Nanobody variants against a CUB domain of human CUB and sushi domain-containing protein 1

Target domain: CGSNLRGPSGVITSPNYPVQYEDNAHCVWVITTTDPDKVIKLAFEEFELERGYDTLTVGDAGKVGDTRSVLYVLTGSSVPDLIVSMSNQMWLHLQSDDSIGSPGFKAVYQEI

Starting nanobody: QVQLVESGGGMVQPGGSLRLSCAASGFTFSLYFMAWVRRAPGKGPEWVSTILGRSAITYYADSVKGRFTISRDNAKNTLYLQMNSLKPEDTALYYCARADGQIRPGSIEFFDYWGQGTQVTVSS

The predicted pose of the binder on its target:
Amino acid sequence: CGSNLRGPSGVITSPNYPVQYEDNAHCVWVITTTDPDKVIKLAFEEFELERGYDTLTVGDAGKVGDTRSVLYVLTGSSVPDLIVSMSNQMWLHLQSDDSIGSPGFKAVYQEI
Amino acid sequence: QVQLVESGGGMVQPGGSLRLSCAASGFTFSLYFMAWVRRAPGKGPEWVSTILGRSAITYYADSVKGRFTISRDNAKNTLYLQMNSLKPEDTALYYCARADGQIRPGSIEFFDYWGQGTQVTVSS
């Protein structure tokens, strides 16, 4: 699950949104702008992950998993604030465990 | 009511080790991100390390990476910081902090509850 995405805009949902994302998910999205001088604006319309168990990590640049590129680590059901990358790439990494899923998230991105 | 109580501080020579503990109560510990933040004399708070709820994923400030290890025991509702190879610049009041639902590594913005701190002094 996950995909490589390009601007200028688009929508990302967790797998099976809005029903329930799968157990043991490791989904990766990488968004790259069409204009290398622009950045990615990410806004969440819906957000519900199992608090403390599942996370969505949002990072800057294309190196997924590099802790130095992490912008935010998110869990729970509060809709996150707008996230803006510092480079022309943004990555998202959904990690779920094997116990309980939740509806997931819906986010829109736009290069700016 | 949420309580975070730090312990384990003290005086130690450079190169020494200490293990800090933070006893948590009043909330379901395993559901929250936990962190250590320190405040050196005359300075503002500096984020040290964060550990996620159940996944054992950890983040460290560059100044402590490789020397400090954050861990948690969810069965005992306790957060730990193992501090090795201590330096005089590690002298500070160390706080246990809780985050609800999000963090940004390097920032203290999202912590909603803090303990009173435990003093660590590194001097020869």
């Amino acid at each position: 699950c996950g995909s490589n995405l390009r601007g200028p805009s688009g929508v990302i949902t967790s797998p099976n949104y809005p029903v329930q994302y799968e157990d043991n998910a490791h989904c990766v999205w990488v968004i790259t702008t069409t204009d290398p001088d622009k950045v990615i604006k990410l806004a969440f319309e819906e957000f519900e992950l199992e608090r403390g168990y599942d996370t969505l990590t949002v990072g800057d640049a294309g190196k997924v998993g590099d802790t130095r590129s992490v912008l935010y680590v998110l869990t729970g059901s509060s809709v996150p604030d707008l996230i803006v990358s510092m480079s022309n790439q943004m990555w998202l990494h959904l990690q779920s465990d094997d116990s309980i899923g939740s509806p997931g998230f819906k986010a829109v991105y736009q290069e700016i | 009511q949420v309580q975070l109580v730090e312990s384990g501080g003290g005086m130690v020579q450079p190169g020494g080790s200490l293990r800090l503990s933070c006893a948590a109560s009043g909330f379901t510990f395993s559901l929250y991100f936990m962190a250590w933040v320190r405040r050196a004399p005359g300075k503002g708070p500096e984020w040290v390390s964060t550990i996620l709820g159940r996944s054992a994923i950890t983040y460290y400030a560059d100044s402590v990476k490789g020397r400090f290890t954050i861990s948690r025991d969810n069965a005992k509702n306790t957060l730990y910081l193992q501090m090795n190879s201590l330096k005089p610049e590690d002298t500070a009041l160390y706080y246990c902090a809780r985050a609800d639902g999000q963090i940004r590594p390097g920032s203290i913005e999202f912590f909603d509850y803090w303990g009173q701190g435990t003093q660590v002094t590194v001097s020869s």

The site on the target centres on a strand running from Leu71 to Leu74, flanked by Val70 and Thr75. Nearby lie Thr55, the helical Thr67, a loop bearing Arg51, Gly52 and Tyr53, and another bearing Ser78 to Pro80. The starting nanobody lays CDR3 along the strand, making backbone hydrogen bonds to target Val73 and Thr75, while CDR1 and CDR2 cover Val73 and the Arg51 loop.

Each effect on binding described here, like each structure, comes from computation rather than experiment. Numbering is sequential along each chain, and residues belong to the nanobody unless marked as the target's. Each candidate is made from and compared with the template, the best design so far.

1. Problem: What follows from changing Ser30 to Arg in CDR1 and Arg104 to Lys in CDR3? Solution: Predicted binding is essentially unchanged, and the template stays. Ser30 only grazes target Gly52, whereas Arg30 hydrogen-bonds to target Tyr53. Lys104 rests on target Tyr72 as arginine does. Elsewhere, Arg54 loses its backbone bond to target Gly52 and Lys65 nears the like-charged target Arg68, which may offset the new bond.

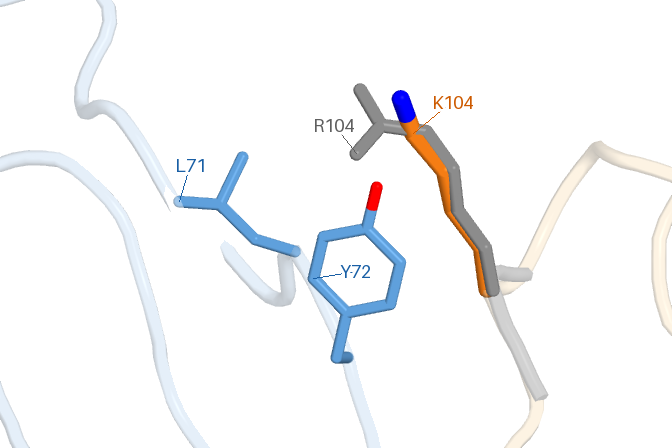
Arg104 to Lys beside target Leu71 and Tyr72, with the old side chain gray, the new one orange and target residues blue. Throughout, dashed lines are the polar contacts of just the one model drawn; the text goes by what most predictions agree on, which may be fewer bonds.

2. Problem: How does CDR3 respond to Pro105 to Ile with Phe110 to Tyr? Solution: This candidate ranks far higher and becomes the template. Ile105 keeps proline's contact with target Val70 and adds a backbone hydrogen bond to target Leu71, plausibly because it has the amide hydrogen that proline lacks. Tyr110 still lies against target Tyr72 and now also touches and hydrogen-bonds to target Asp81. Either edit, or both, could account for the gain.

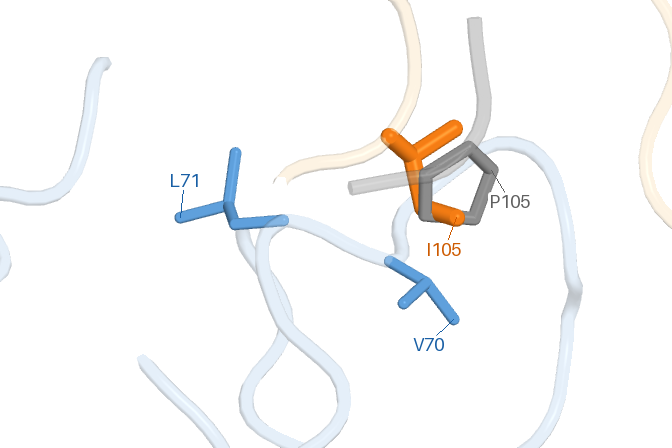
Pro105 to Ile, with target Val70 and Leu71.

3. Problem: What is the effect of Gly53 to Ser and Arg54 to His in CDR2? Solution: Computed binding goes up, and both edits are carried forward. Gly53 has no steady partner, but Ser53 sits against target Gly52 and hydrogen-bonds to its backbone. His54 stays on target Tyr53, giving up arginine's contact with target Gly52 and its salt bridge to target Asp97. The serine bond may outweigh those losses, though the edits are not tested separately.

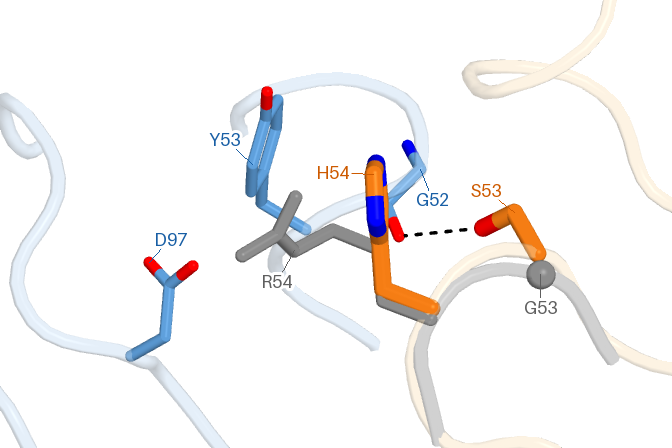
Gly53 to Ser and Arg54 to His, with target Gly52, Tyr53 and Asp97.

4. Problem: How does Ile105 to Phe fare in CDR3? Solution: It is predicted to bind worse, so Ile105 stays. The backbone bond to target Leu71 and the contact with target Val70 survive, but the ring trades packing against target Leu71 for Val73. A branched aliphatic side chain seems to fit this end of the strand better.

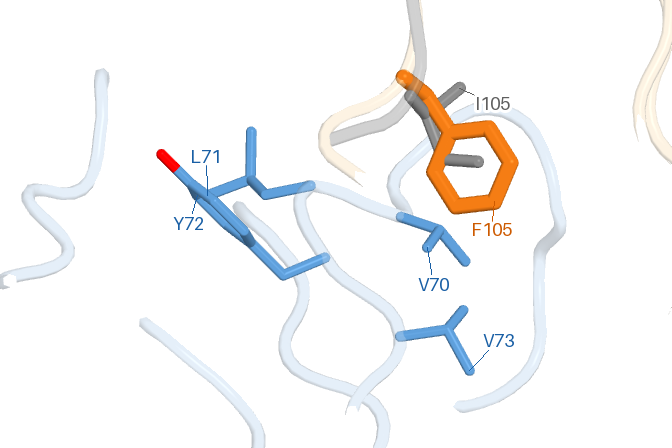
Ile105 to Phe, along target Val70 to Val73.

5. Problem: What do Asp100 to Met and Gly101 to Ile do in CDR3? Solution: Predicted binding is reduced, and neither is kept. In this comparison both Asp100 and Met100 only brush target Arg51. Ile101 retains the backbone bond to target Thr75 and reaches target Ser78, while Tyr110 loses its packing against target Asp81. The contacts give no clear explanation, though removing a negative charge near arginine, or glycine's flexibility, could be costly.

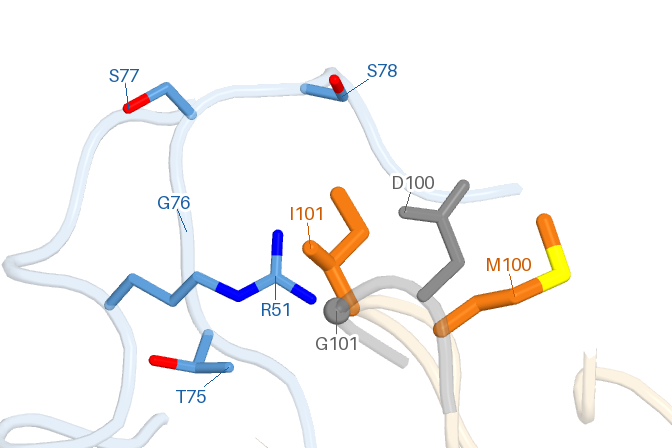
Asp100 to Met and Gly101 to Ile, with target Arg51 and Thr75 to Ser78.

6. Problem: What happens with Ser53 to Gly in CDR2 and Gly101 to Lys in CDR3? Solution: Computed binding goes down sharply, and the template stands. Position 53 loses its hydrogen bond to target Gly52. Lys101 touches target Ser78 but lacks glycine's backbone bond to target Thr75. Losing an anchor in each loop is a likely cause.

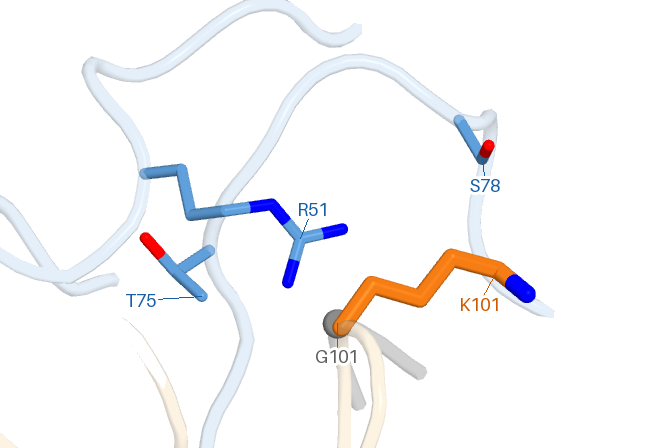
Gly101 to Lys, with target Arg51, Thr75 and Ser78.

7. Problem: Where does Gln102 to Ile, in CDR3, rank? Solution: It ranks higher and joins the template. Glutamine touches target Leu74 and Pro80, while isoleucine also reaches target Tyr72, Ser78 and Val79. A branched nonpolar side chain appears to suit this largely hydrophobic patch. The gain comes even though Tyr110 loses its hold on target Tyr72 and Asp81.

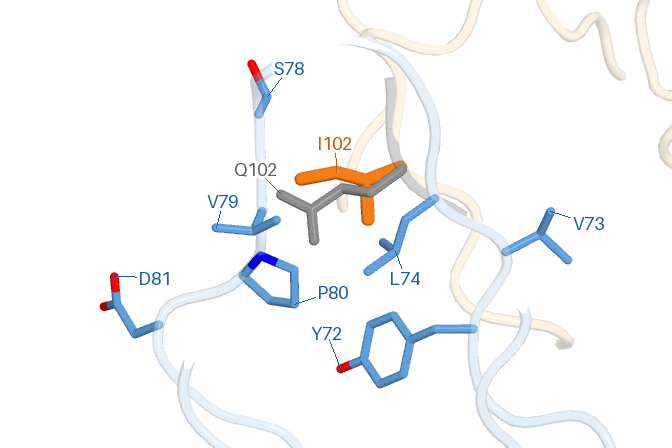
Gln102 to Ile, with target Tyr72 to Leu74 and Ser78 to Asp81.

8. Problem: What comes of Ser53 to His in CDR2 with Ile103 to Trp in CDR3? Solution: The pair is predicted to be very damaging and is set aside. His53 keeps the bond to target Gly52 and spreads over target Tyr53, Thr55 and Thr75. Trp103 keeps the backbone bond to target Val73 and adds packing there. However, Leu31 leaves target Tyr53 and Tyr32 leaves target Arg51, suggesting that the added bulk displaces CDR1.

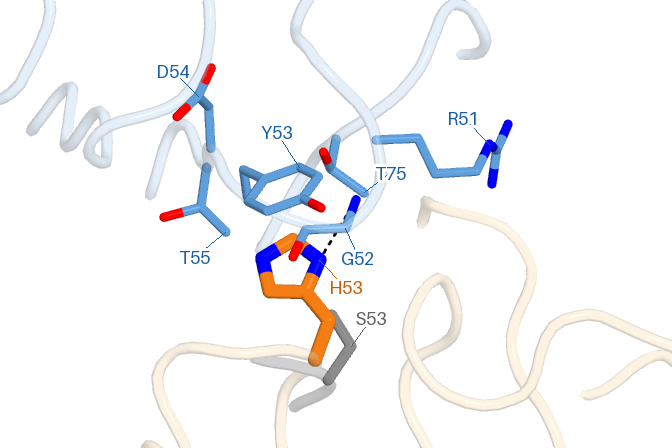
Ser53 to His, with target Arg51 to Thr55 and Thr75.

9. Problem: How do Leu31 to Phe in CDR1 and Ser53 to Asn in CDR2 compare with the template? Solution: The candidate ranks far lower and is dropped. Asn53 preserves the hydrogen bond to target Gly52. Leu31 spans target Arg51 and Tyr53, but Phe31 meets only Arg51, and Tyr32 loses that arginine. CDR1 again seems less well seated, though either edit could be responsible.

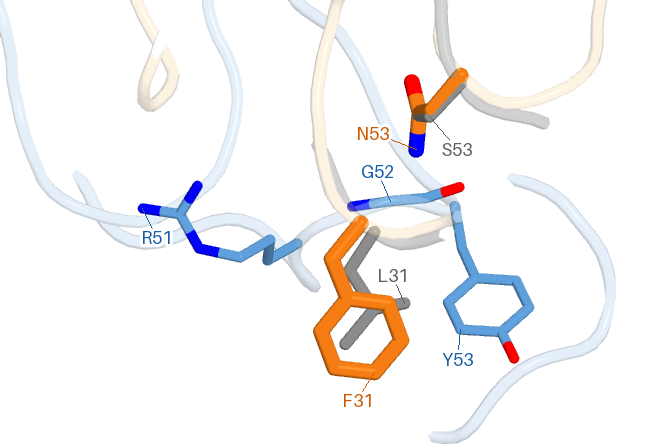
Leu31 to Phe and Ser53 to Asn, with target Arg51, Gly52 and Tyr53.

10. Problem: What results from Phe33 to Tyr in CDR1 and Gly101 to Trp in CDR3? Solution: Predicted binding is greatly reduced, so the template remains. There, Phe33 lies across target Thr55, Val73 and Thr75, and Gly101 bonds to the backbone of that same Thr75. The candidate cannot be placed reliably on the target, so its contacts are unknown and crowding is only a guess.

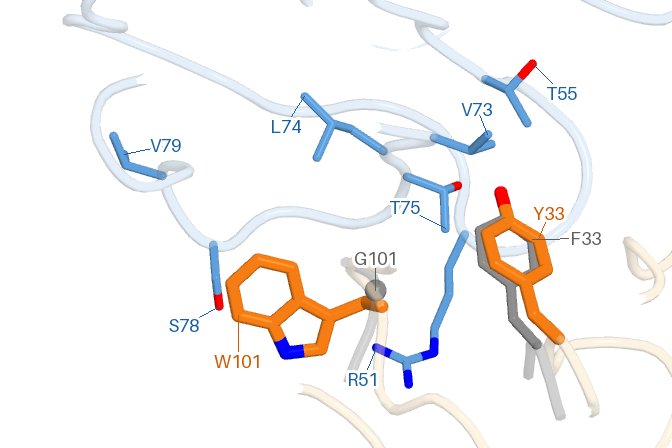
Phe33 to Tyr and Gly101 to Trp, with target residues including Thr55, Val73, Thr75 and Ser78.

11. Problem: What about His54 to Tyr in CDR2 and Ile102 to Tyr in CDR3? Solution: This candidate is predicted to bind far worse and is not kept. Tyr54 retains histidine's contacts with target Gly52 and Tyr53 and adds target Asp97. Tyr102 gains a hydrogen bond to the backbone of target Asp81 but loses target Ser78 and Val79. The longer ring may fit that patch poorly, although its effect is not isolated.

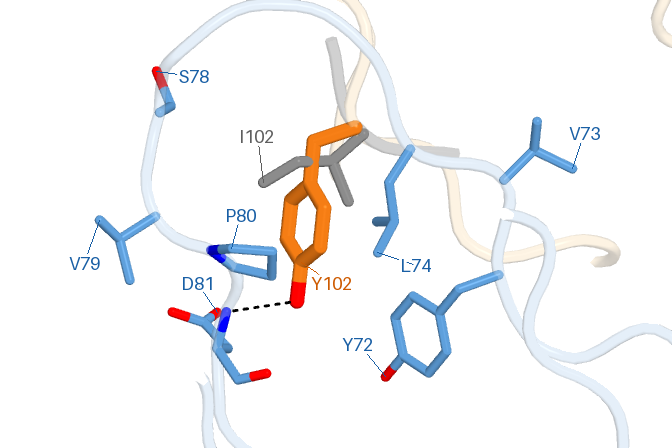
Ile102 to Tyr, with target Tyr72 to Leu74 and Ser78 to Asp81.

12. Problem: How do Tyr32 to Lys in CDR1 and Tyr110 to Leu in CDR3 affect the design? Solution: Computed binding goes down steeply, and both tyrosines stay. Tyr32 leans on target Arg51, whereas Lys32 finds no lasting partner, and Leu31 also loses that arginine. Position 110 has only glancing contact before and after. Repulsion between lysine and arginine is plausible, but Tyr110 might also support the shape of CDR3.

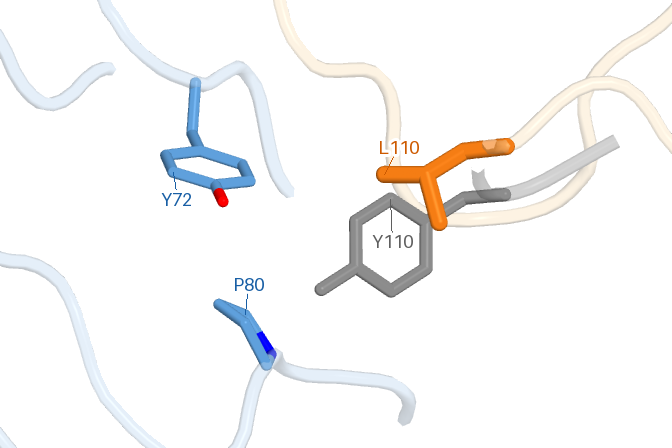
Tyr110 to Leu, with target Tyr72 and Pro80.

13. Problem: What does Ile103 to Val do in CDR3? Solution: It is predicted to be tolerated, with no clear gain, so the template keeps isoleucine. Both residues make the backbone hydrogen bond to target Val73. Both are also β-branched and favor an extended chain, which may matter more here than the extra carbon.

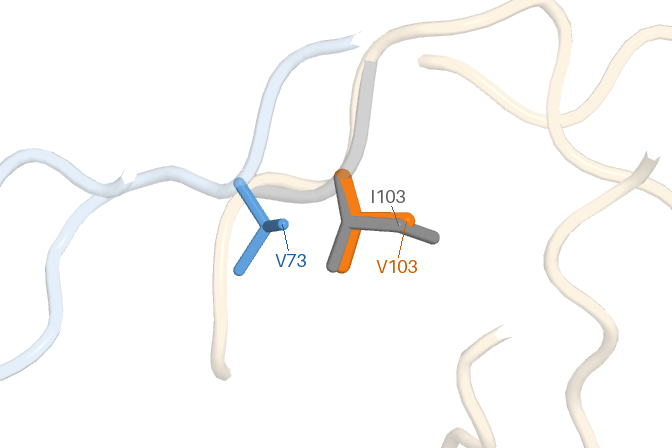
Ile103 to Val, beside target Val73.

14. Problem: How does Tyr32 to Phe fare in CDR1? Solution: Predicted binding is about the same, and Tyr32 stays. Either ring rests against target Arg51, which suggests that the aromatic face supplies the contact and the hydroxyl adds little.

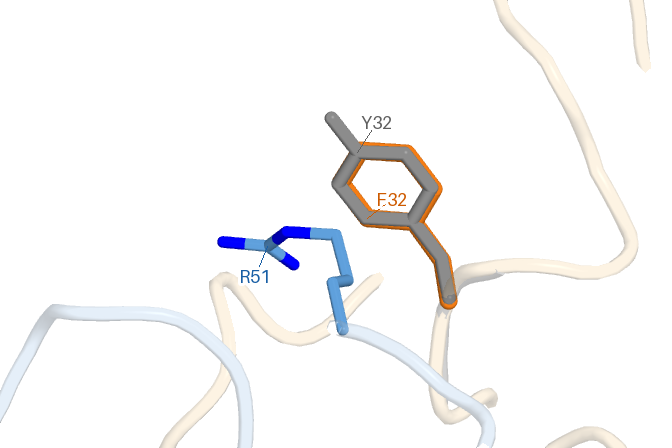
Tyr32 to Phe, beside target Arg51.

15. Problem: What follows from Ile103 to Arg and Arg104 to Tyr in CDR3? Solution: The candidate ranks far lower, leaving the template in place. In the template, Ile103 pairs with the backbone of target Val73 and Arg104 lies on target Tyr72. Modelling gives no dependable arrangement for the edited complex. The strand pairing may be disturbed, but there are no new contacts to confirm it.

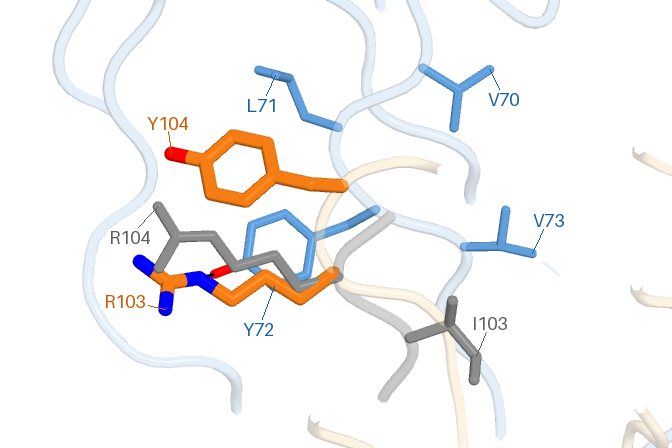
Ile103 to Arg and Arg104 to Tyr, with target Val70 to Val73.

16. Problem: What is the effect of Ile102 to Trp in CDR3? Solution: It is predicted to be strongly damaging, and Ile102 stays. Tryptophan keeps most of isoleucine's partners, adds target Asp81 and hydrogen-bonds to the backbone of target Ser78, but it loses target Tyr72. Since Tyr102 keeps that contact in another low-ranking candidate, excess bulk is a more consistent explanation than the lost contact alone.

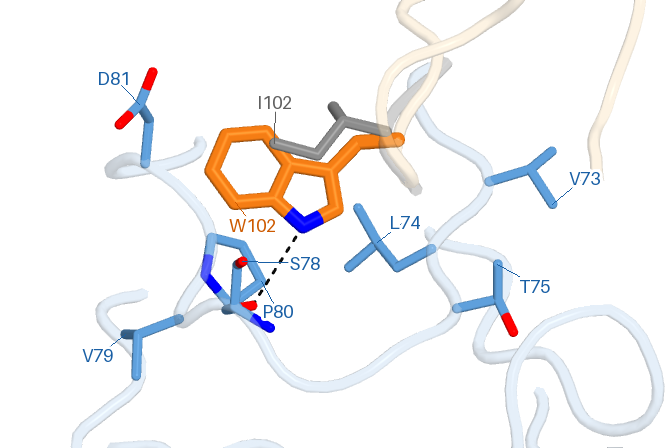
Ile102 to Trp, with target Val73 to Thr75 and Ser78 to Asp81.

The best design overall is candidate 7, which is predicted to bind far better than the start and has a confidently modelled interface. It carries Gly53 to Ser, Arg54 to His, Gln102 to Ile, Pro105 to Ile and Phe110 to Tyr.

Final nanobody: QVQLVESGGGMVQPGGSLRLSCAASGFTFSLYFMAWVRRAPGKGPEWVSTILSHSAITYYADSVKGRFTISRDNAKNTLYLQMNSLKPEDTALYYCARADGIIRIGSIEYFDYWGQGTQVTVSS

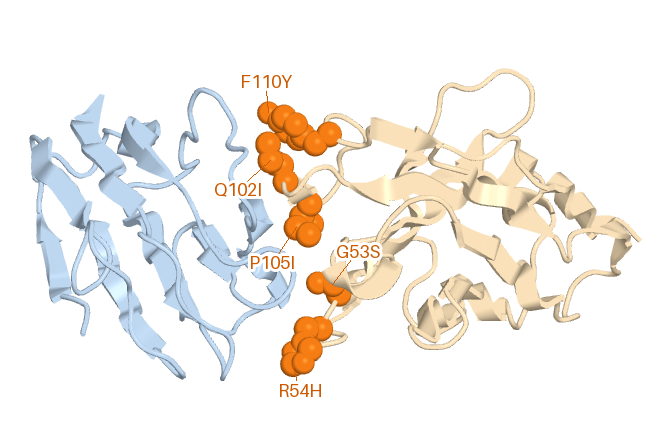
The whole final complex, with the target pale blue, the nanobody pale orange and side chains that differ from the start as orange spheres.

For this target, the predictions favor a CDR3 whose backbone pairs with target Thr75, Val73 and Leu71 through positions 101, 103 and 105. They favor glycine at 101, although its replacements all come with a second edit, and accept isoleucine or valine at 103. Isoleucine is preferred at 105 and at 102, where it fills the patch between target Tyr72, Leu74 and Pro80. Arginine, and probably lysine, serves at 104 against target Tyr72.

Around the target's Arg51 loop, the favored arrangement has Leu31, an aromatic ring at 32, a small hydrogen-bonding serine at 53 beside His54, and Asp100 in a salt bridge with that arginine. Phe33, Leu52 and Tyr59 cover target Val73.

The predictions argue against large rings at 102 and 105. Less certainly, because the evidence comes from paired edits, they disfavor proline at 105, lysine at 32 and added bulk at 31, 53, 101 or 103. Extra contacts alone do not raise predicted binding, which is best where compact side chains fit while the backbone bonds and CDR1 packing stay intact.